# Substitutions in a minibinder against GvpG

The starting design is a 70-residue helical minibinder that lays its first two helices against the bacterial gas vesicle protein GvpG.

Target sequence: MGILTDLLLLPVTAPINGTIWIAEKLLEQAEGEIYDEGKVRGQLMEMELKLDLGEITEDEYMEAEEYLLERIKEIREYNASKAQQ

Starting binder: DMNLTEAEVAEIVATAKAVVHAHARRYGLSPDETARIIDKIFDILLDKIDPDNLEARRFLRSLRRAWRAQ

Predicted complex (target, then binder):
């Protein structure tokens, strides 16, 4: 709820206990950067392009694909766990 | 860009660790996931501190090194 406060306002909105709001905003941003399915899907597209251009081998692509698909599964499980709250 | 003192940096980092640990308990996050989130918070905070505030940035890096060594 209060996490919608823009980080641009941190110096202006730092009253007593404002540090908790800053910490919560940092957590929200960290989650968004770590658990971003769109970013991982973009990496898959990039690896497919590299395979098509001959920059990586088919074996290298399959290894990367396996890793990235597992990351997508982890991201979906993380987001589902948070949605149950 | 934030213009922070070392004391303010320390307070933000300590509070962020506590918030992440409470978050990890609530959602059952593994120690590896918890550490990944804390490490990302160091990246984000370092990026948000005024680049000309060398003292606060250096101090934050020292806190990160100490945290990684534990």
């Amino acid at each position: 709820m209060g996490i919608l406060t823009d980080l641009l306002l941190l110096p202006v909105t730092a009253p007593i206990n404002g540090t908790i709001w800053i910490a919560e905003k940092l957590l929200e941003q960290a989650e968004g950067e770590i658990y971003d399915e769109g970013k991982v899907r973009g990496q898959l597209m990039e690896m497919e392009l590299k395979l098509d251009l001959g920059e990586i081998t088919e074996d290298e692509y399959m290894e990367a694909e396996e890793y990235l698909l597992e990351r997508i599964k982890e991201i979906r499980e993380y987001n589902a766990s948070k949605a149950q709250q | 860009d934030m213009n922070l003192t070392e004391a303010e940096v320390a307070e933000i980092v300590a509070t962020a660790k506590a918030v992440v640990h409470a978050h990890a308990r609530r959602y059952g996050l593994s120690p590896d996931e918890t550490a990944r989130i804390i490490d990302k918070i160091f990246d984000i905070l370092l990026d948000k501190i005024d680049p000309d505030n060398l003292e606060a940035r250096r101090f934050l890096r020292s806190l990160r090194r100490a945290w990684r060594a534990q």

All structures and binding changes here are computed predictions, not measurements.

Binder helix 1 runs along target Thr19 to Glu31 and reaches target Tyr78, Lys82 and Gln85. Helix 2 covers the target from Leu26 to Tyr35. Each mutant is compared with the parent sequence, meaning the best design so far, and its substitutions carry forward only if it improves on that parent.

## p.Thr15Ile/p.Lys40Leu/p.Trp67Phe

Consider p.Thr15Ile/p.Lys40Leu/p.Trp67Phe. Does it raise, lower or preserve binding?

Prediction: Lowers it. Binder Leu40 keeps lysine's packing but loses the salt bridge to target Glu33, a plausible cost. Binder Ile15 trades target Ala23 for Leu10, while position 67 stays off the interface.

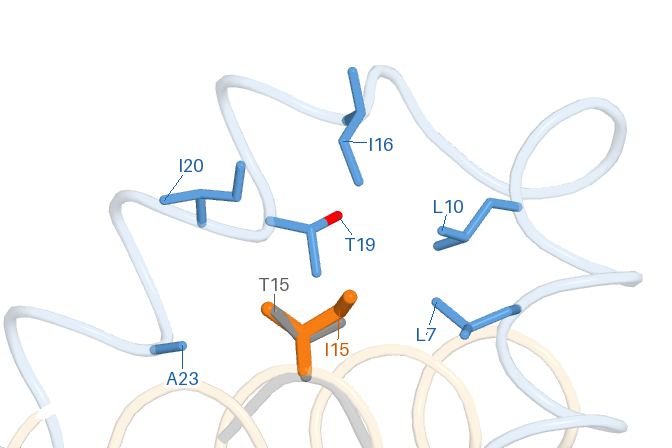
Old (gray) and new (orange) side chains for p.Thr15Ile, overlaid in the new pose near target Leu10, Thr19 and Ile20 (blue). In every panel, a dashed line is a polar contact in that particular model; the text follows the consensus of the predictions, so the two can differ.

## p.Ile12Arg/p.Tyr27Phe

Does p.Ile12Arg/p.Tyr27Phe weaken or strengthen binding?

Prediction: Weakens it greatly, with no reliable complex. Binder Ile12 rests on target Ile22, where a charge may be unwelcome. Binder Tyr27, beside target Lys82 and Gln85, also loses its hydroxyl.

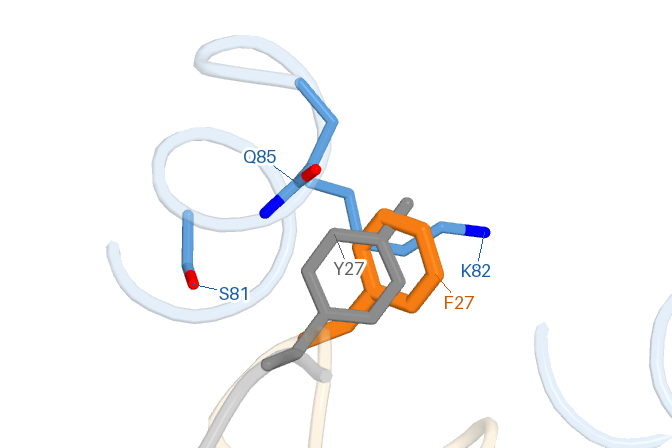
Substitution p.Tyr27Phe on the parent pose, near target Ser81, Lys82 and Gln85.

## p.Val19Ile/p.His23Arg/p.Lys48Gln

Should p.Val19Ile/p.His23Arg/p.Lys48Gln bind worse than the parent sequence?

Prediction: Yes, far worse, and its placement is uncertain. In the parent, Val19 touches target Ala23 and Glu24, His23 hydrogen-bonds to target Glu31 and Tyr78, and Lys48 to target Gln29. The longer arginine may not reproduce histidine's geometry.

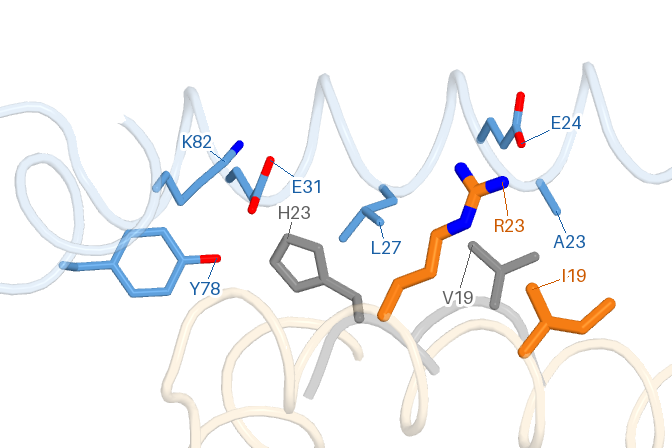
Substitutions p.Val19Ile/p.His23Arg on the parent pose, near target Ala23, Glu31 and Tyr78.

## p.Val19Leu/p.Arg26Lys

Does p.Val19Leu/p.Arg26Lys leave binding better or worse?

Prediction: Better. Binder Leu19 meets target Ala23 and Glu24 as valine does, perhaps more snugly, while Lys26 only grazes target Gln85, arginine's hydrogen-bond partner. Binder Tyr27 gains packing against target Tyr78, and binder Glu33 a hydrogen bond to target Tyr35. Neither substitution can be credited alone, and both enter the parent sequence.

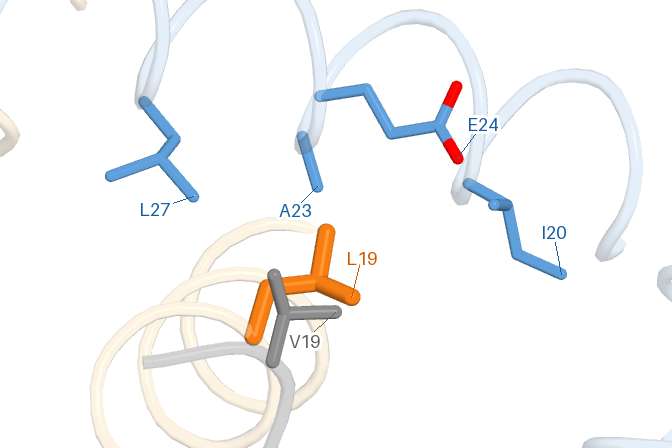
Substitution p.Val19Leu near target Ala23, Glu24 and Leu27.

## p.Leu19Gln/p.Glu33Gln/p.Ile44Leu

Consider p.Leu19Gln/p.Glu33Gln/p.Ile44Leu. Does binding rise, fall or hold?

Prediction: It falls sharply. The binder's polar Gln19 loses leucine's close packing, Gln33 drops the hydrogen bond to target Tyr35, and Leu44 leaves target Leu26. Both helices appear to loosen.

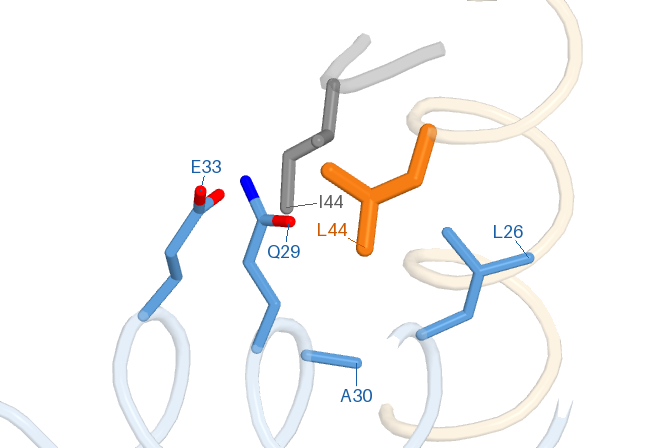
Substitution p.Ile44Leu near target Leu26, Gln29 and Ala30.

## p.Ile37Asp/p.Ile44Lys/p.Lys48Asn

Does p.Ile37Asp/p.Ile44Lys/p.Lys48Asn strengthen or weaken binding?

Prediction: Weakens it severely, and no convincing complex forms. The parent's two isoleucines cover target Leu26, Ala30, Ile34 and Tyr35, where burying charges is probably costly. Binder Asn48 may also fall short of target Gln29.

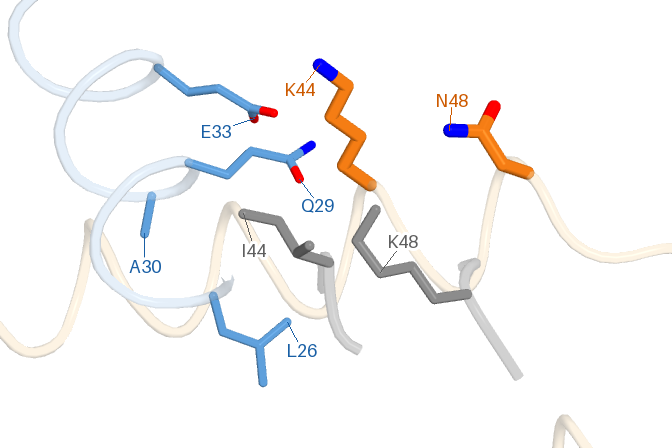
Substitutions p.Ile44Lys/p.Lys48Asn on the parent pose, near target Leu26 and Gln29.

## p.Tyr27Phe/p.Leu29Ala/p.Glu33His

Would p.Tyr27Phe/p.Leu29Ala/p.Glu33His bind worse than the parent sequence?

Prediction: Yes, worse. Binder Phe27 gains target Ser81 but loses Tyr78, although binder Ala29 still touches that ring and His33 keeps the bond to target Tyr35. Packing lost elsewhere, on target Leu27 and Ile34, may contribute.

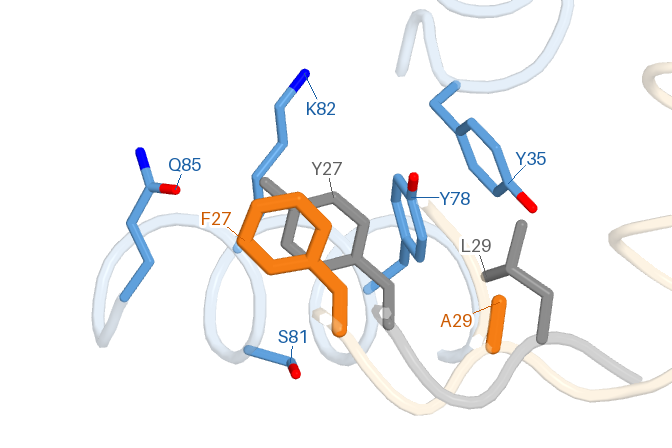
Substitutions p.Tyr27Phe/p.Leu29Ala near target Tyr78, Ser81 and Lys82.

## p.Ala16Met/p.Ile37Val/p.Leu45Met

Is binding better or worse with p.Ala16Met/p.Ile37Val/p.Leu45Met?

Prediction: Much worse. The methionines leave their positions' contacts largely unchanged, but the shorter binder Val37 no longer reaches target Tyr35, which also loses its bond to binder Glu33. Releasing this tyrosine may explain part of the drop.

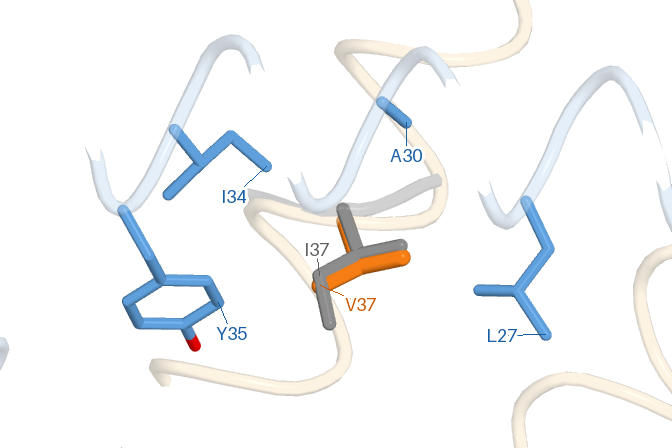
Substitution p.Ile37Val near target Ile34 and Tyr35.

## p.Met2Ala/p.Arg36Gln

Take p.Met2Ala/p.Arg36Gln. Does it raise, lower or preserve binding?

Prediction: Lowers it. Binder Arg36 lies against target Ile34 and Arg71 and forms a salt bridge with target Glu74, whereas Gln36 merely brushes that isoleucine. Binder Ala2 also gives up a faint contact with target Ile22.

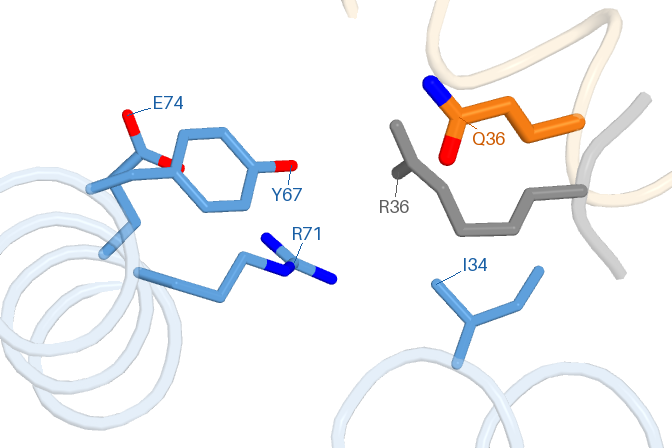
Substitution p.Arg36Gln near target Ile34, Arg71 and Glu74.

## p.Ala16Glu/p.Glu33Arg

Does p.Ala16Glu/p.Glu33Arg weaken or strengthen binding?

Prediction: Weakens it greatly, leaving no dependable pose. Binder Ala16 sits close to target Ala23, probably a poor place for a charge. Binder Arg33 might lose the bond to target Tyr35.

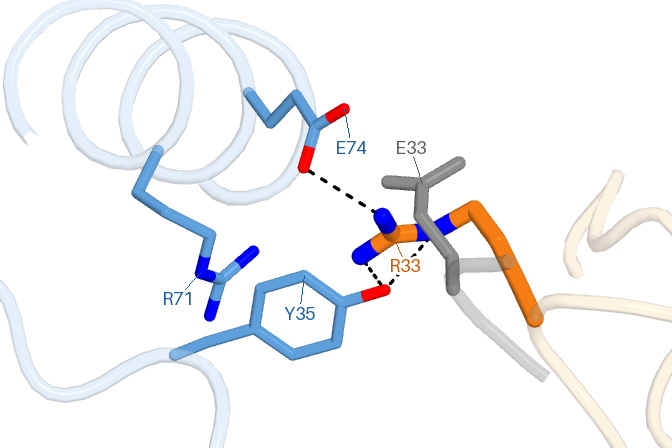
Substitution p.Glu33Arg near target Tyr35, Arg71 and Glu74.

## p.Ile12Gln/p.Glu33Lys

Should we expect p.Ile12Gln/p.Glu33Lys to bind worse than its parent?

Prediction: Yes, far worse, and the binder cannot be placed reliably. The replaced residues pack against target Ile22 and hydrogen-bond to target Tyr35, respectively. Any benefit from a positive charge near target Glu74 seems outweighed.

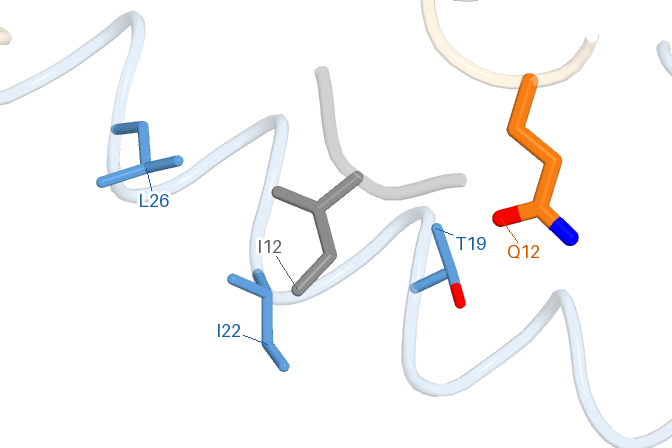
Substitution p.Ile12Gln on the parent pose, near target Thr19, Ile22 and Leu26.

## p.Leu29Ile/p.Arg36Gln/p.Lys40Glu

Does p.Leu29Ile/p.Arg36Gln/p.Lys40Glu leave binding better or worse?

Prediction: Far worse. The binder shifts, its position 29 moving from target Tyr78 to Pro15 while its positions 36 and 40 disengage. Replacing the salt bridge to target Glu33 with repulsion is one likely cause.

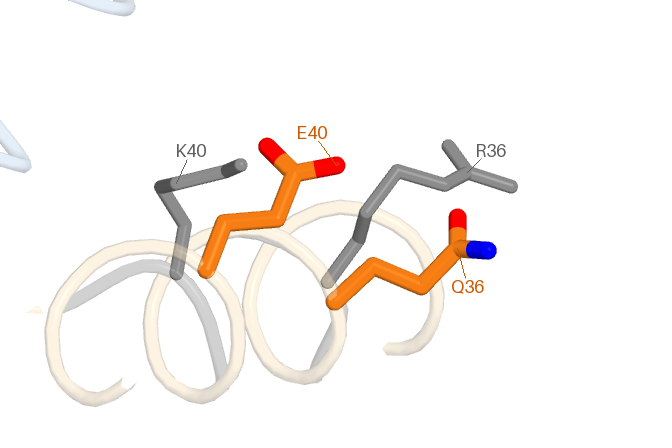
Substitutions p.Arg36Gln/p.Lys40Glu, with the parent overlaid on the new pose and no target residue near enough to draw.

## p.Glu11Met/p.Ile41Thr

Consider p.Glu11Met/p.Ile41Thr. Does binding rise, fall or hold?

Prediction: It falls steeply, with no trustworthy pose. Binder Ile41 covers target Leu26 and Leu27, a greasy patch that small, polar threonine probably suits poorly. Replacing binder Glu11, which rests on target Thr19, may matter too.

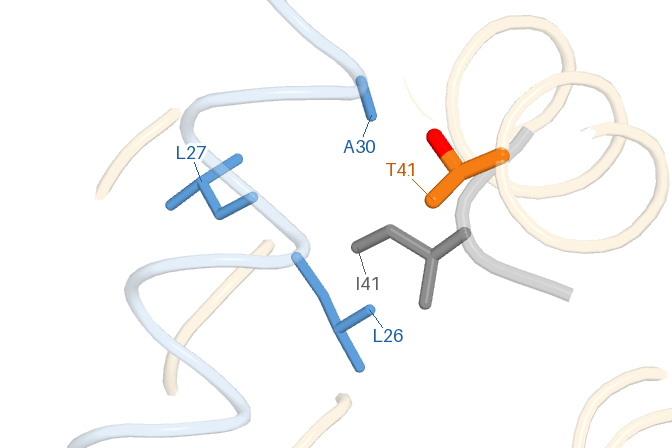
Substitution p.Ile41Thr on the parent pose, near target Leu26, Leu27 and Ala30.

## p.Tyr27Ile/p.Ile41Arg

Does p.Tyr27Ile/p.Ile41Arg strengthen or weaken binding?

Prediction: Weakens it severely, and the arrangement is uncertain. The binder loses the ring that meets target Tyr78, Lys82 and Gln85, and its Arg41 would presumably push a charge against target Leu26 and Leu27.

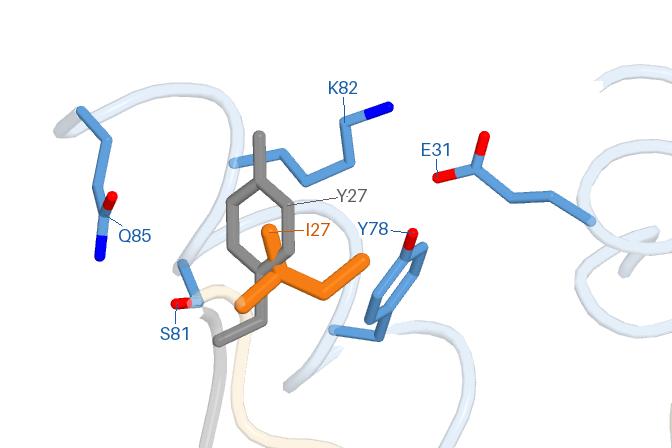
Substitution p.Tyr27Ile on the parent pose, near target Tyr78, Lys82 and Gln85.

## p.Leu19Ile/p.Tyr27His

Should p.Leu19Ile/p.Tyr27His bind worse than the parent sequence?

Prediction: Yes, much worse. Binder Ile19 keeps target Ala23 but loses Glu24, and binder His27 holds none of tyrosine's contacts steadily. Even chemically related side chains may have the wrong shape or reach here.

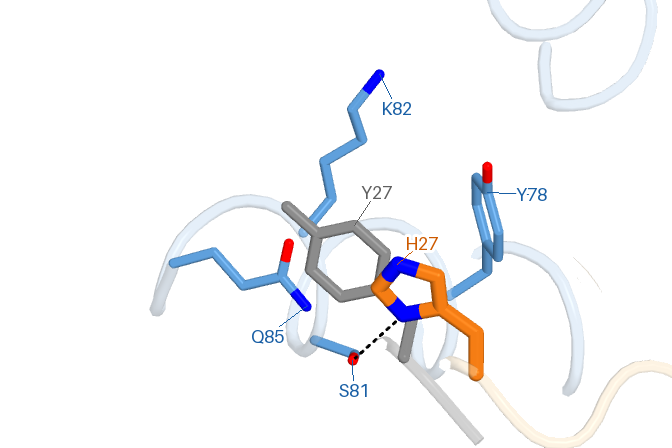
Substitution p.Tyr27His near target Tyr78, Lys82 and Gln85.

## p.Leu19Met/p.Arg36Glu/p.Ile44Val

Is binding better or worse with p.Leu19Met/p.Arg36Glu/p.Ile44Val?

Prediction: Far worse. Binder Met19 loses target Glu24, and the smaller binder Val44 gives up its packing on target Leu26 and Ala30. Binder Glu36 detaches, possibly repelled by target Glu74.

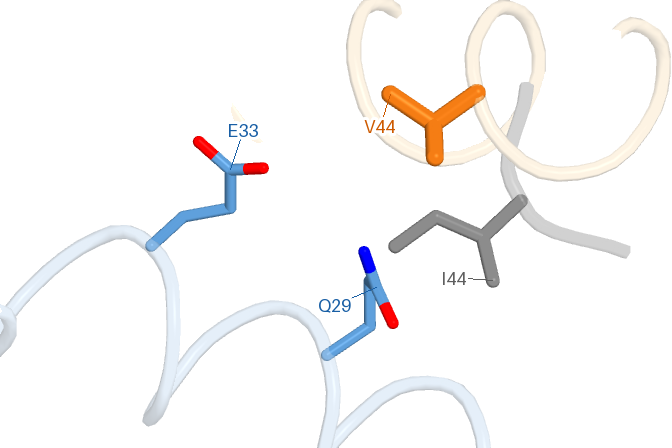
Substitution p.Ile44Val near target Gln29 and Glu33, with the parent overlaid on the new pose.

## p.Ile12Thr/p.Asp32Arg/p.Arg36Met

Consider p.Ile12Thr/p.Asp32Arg/p.Arg36Met. Does it raise, lower or preserve binding?

Prediction: Raises it. Binder position 32, previously out of contact, takes over the salt bridge to target Glu74. Binder Met36 keeps the packing on target Ile34 and Arg71 without setting one positive charge beside another, and this division of labour may explain the gain. Binder Thr12 touches the target more lightly than isoleucine, while Ala16 settles onto target Ala23. All three substitutions join the parent sequence.

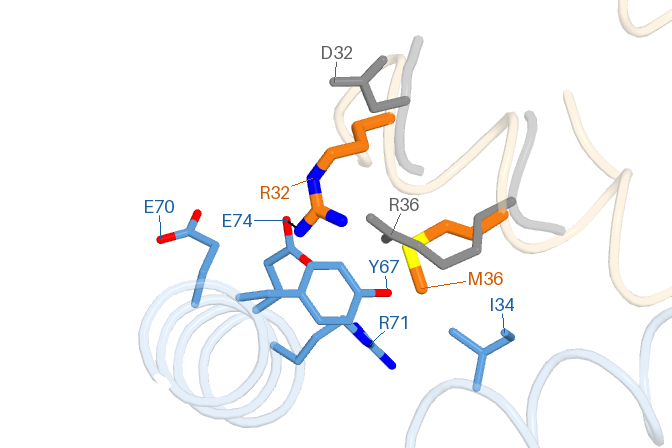
Substitutions p.Asp32Arg/p.Arg36Met near target Ile34, Arg71 and Glu74.

## p.Thr15Ile/p.Leu54His

Does p.Thr15Ile/p.Leu54His weaken or strengthen binding?

Prediction: Neither; it is about steady. Binder Ile15 keeps target Ile20 and Ala23 and adds Thr19, while binder position 54 stays off the interface. The parent sequence is retained.

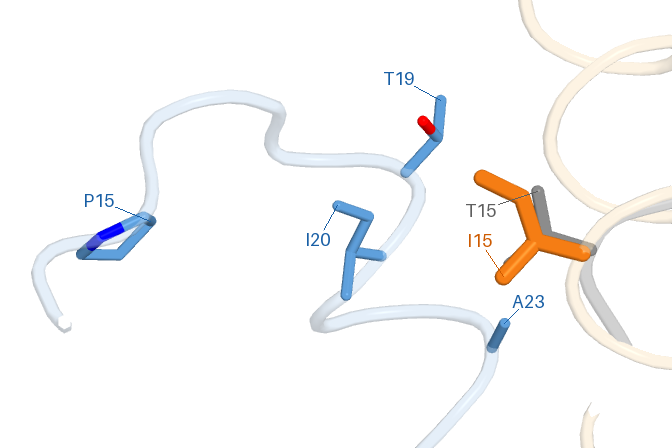
Substitution p.Thr15Ile near target Thr19, Ile20 and Ala23.

## p.Arg32Asp/p.Ile37Lys

Would p.Arg32Asp/p.Ile37Lys bind worse than the parent sequence?

Prediction: Yes, far worse, with no credible complex. Binder Asp32 cannot supply arginine's salt bridge to target Glu74, and binder Lys37 would put a charge against target Ile34. Either could be responsible.

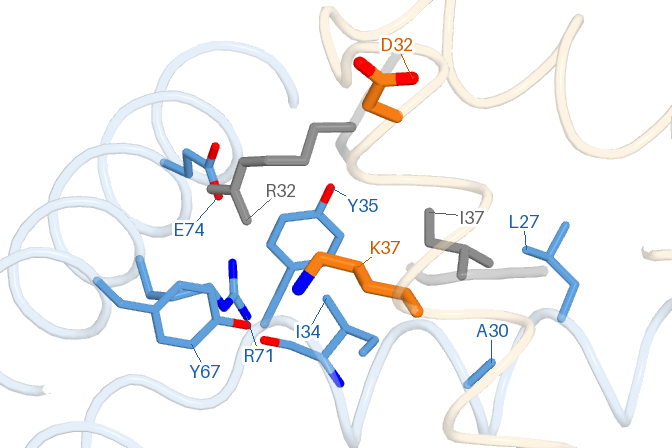
Substitutions p.Arg32Asp/p.Ile37Lys on the parent pose, near target Ile34 and Glu74.

## The resulting design

The best design carries p.Ile12Thr/p.Val19Leu/p.Arg26Lys/p.Asp32Arg/p.Arg36Met. It is predicted to bind far better than the start, through a confidently modelled interface.

Final binder: DMNLTEAEVAETVATAKALVHAHARKYGLSPRETAMIIDKIFDILLDKIDPDNLEARRFLRSLRRAWRAQ

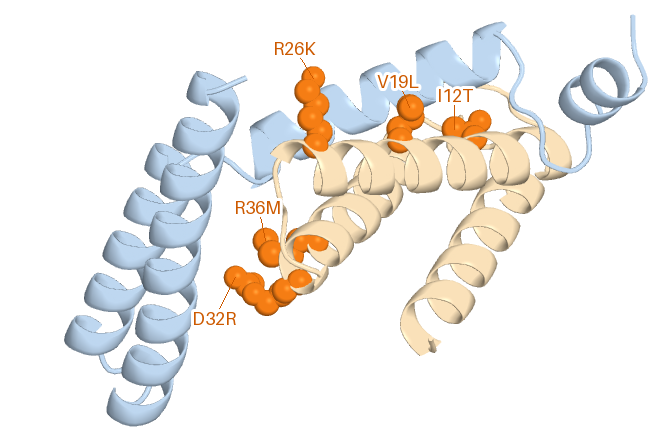
The final complex, with the target pale blue, the binder pale orange and substituted side chains as orange spheres.

## What GvpG wants from a binder

The predictions favor a closely fitted nonpolar core. Binder Ala16 and Leu19 meet target Ala23, binder Ile41, Ile44 and Leu45 cover target Leu26, and binder Met36 and Ile37 hold target Ile34. At the end of binder helix 1, they favor a hydrogen-bonding His23 and an aromatic Tyr27 against target Tyr78.

Around that core, they favor matched polar partners: binder Arg32 with target Glu74, binder Lys40 with target Glu33, binder Glu33 with target Tyr35, and binder Lys48 with target Gln29. A long, neutral side chain appears to suit binder position 36 when position 32 supplies the salt bridge.

They disfavor charged or polar residues in the core, shorter side chains at binder positions 37, 41 and 44, and reversed salt bridges. Every mutant combines substitutions, so these preferences for individual positions remain inferences.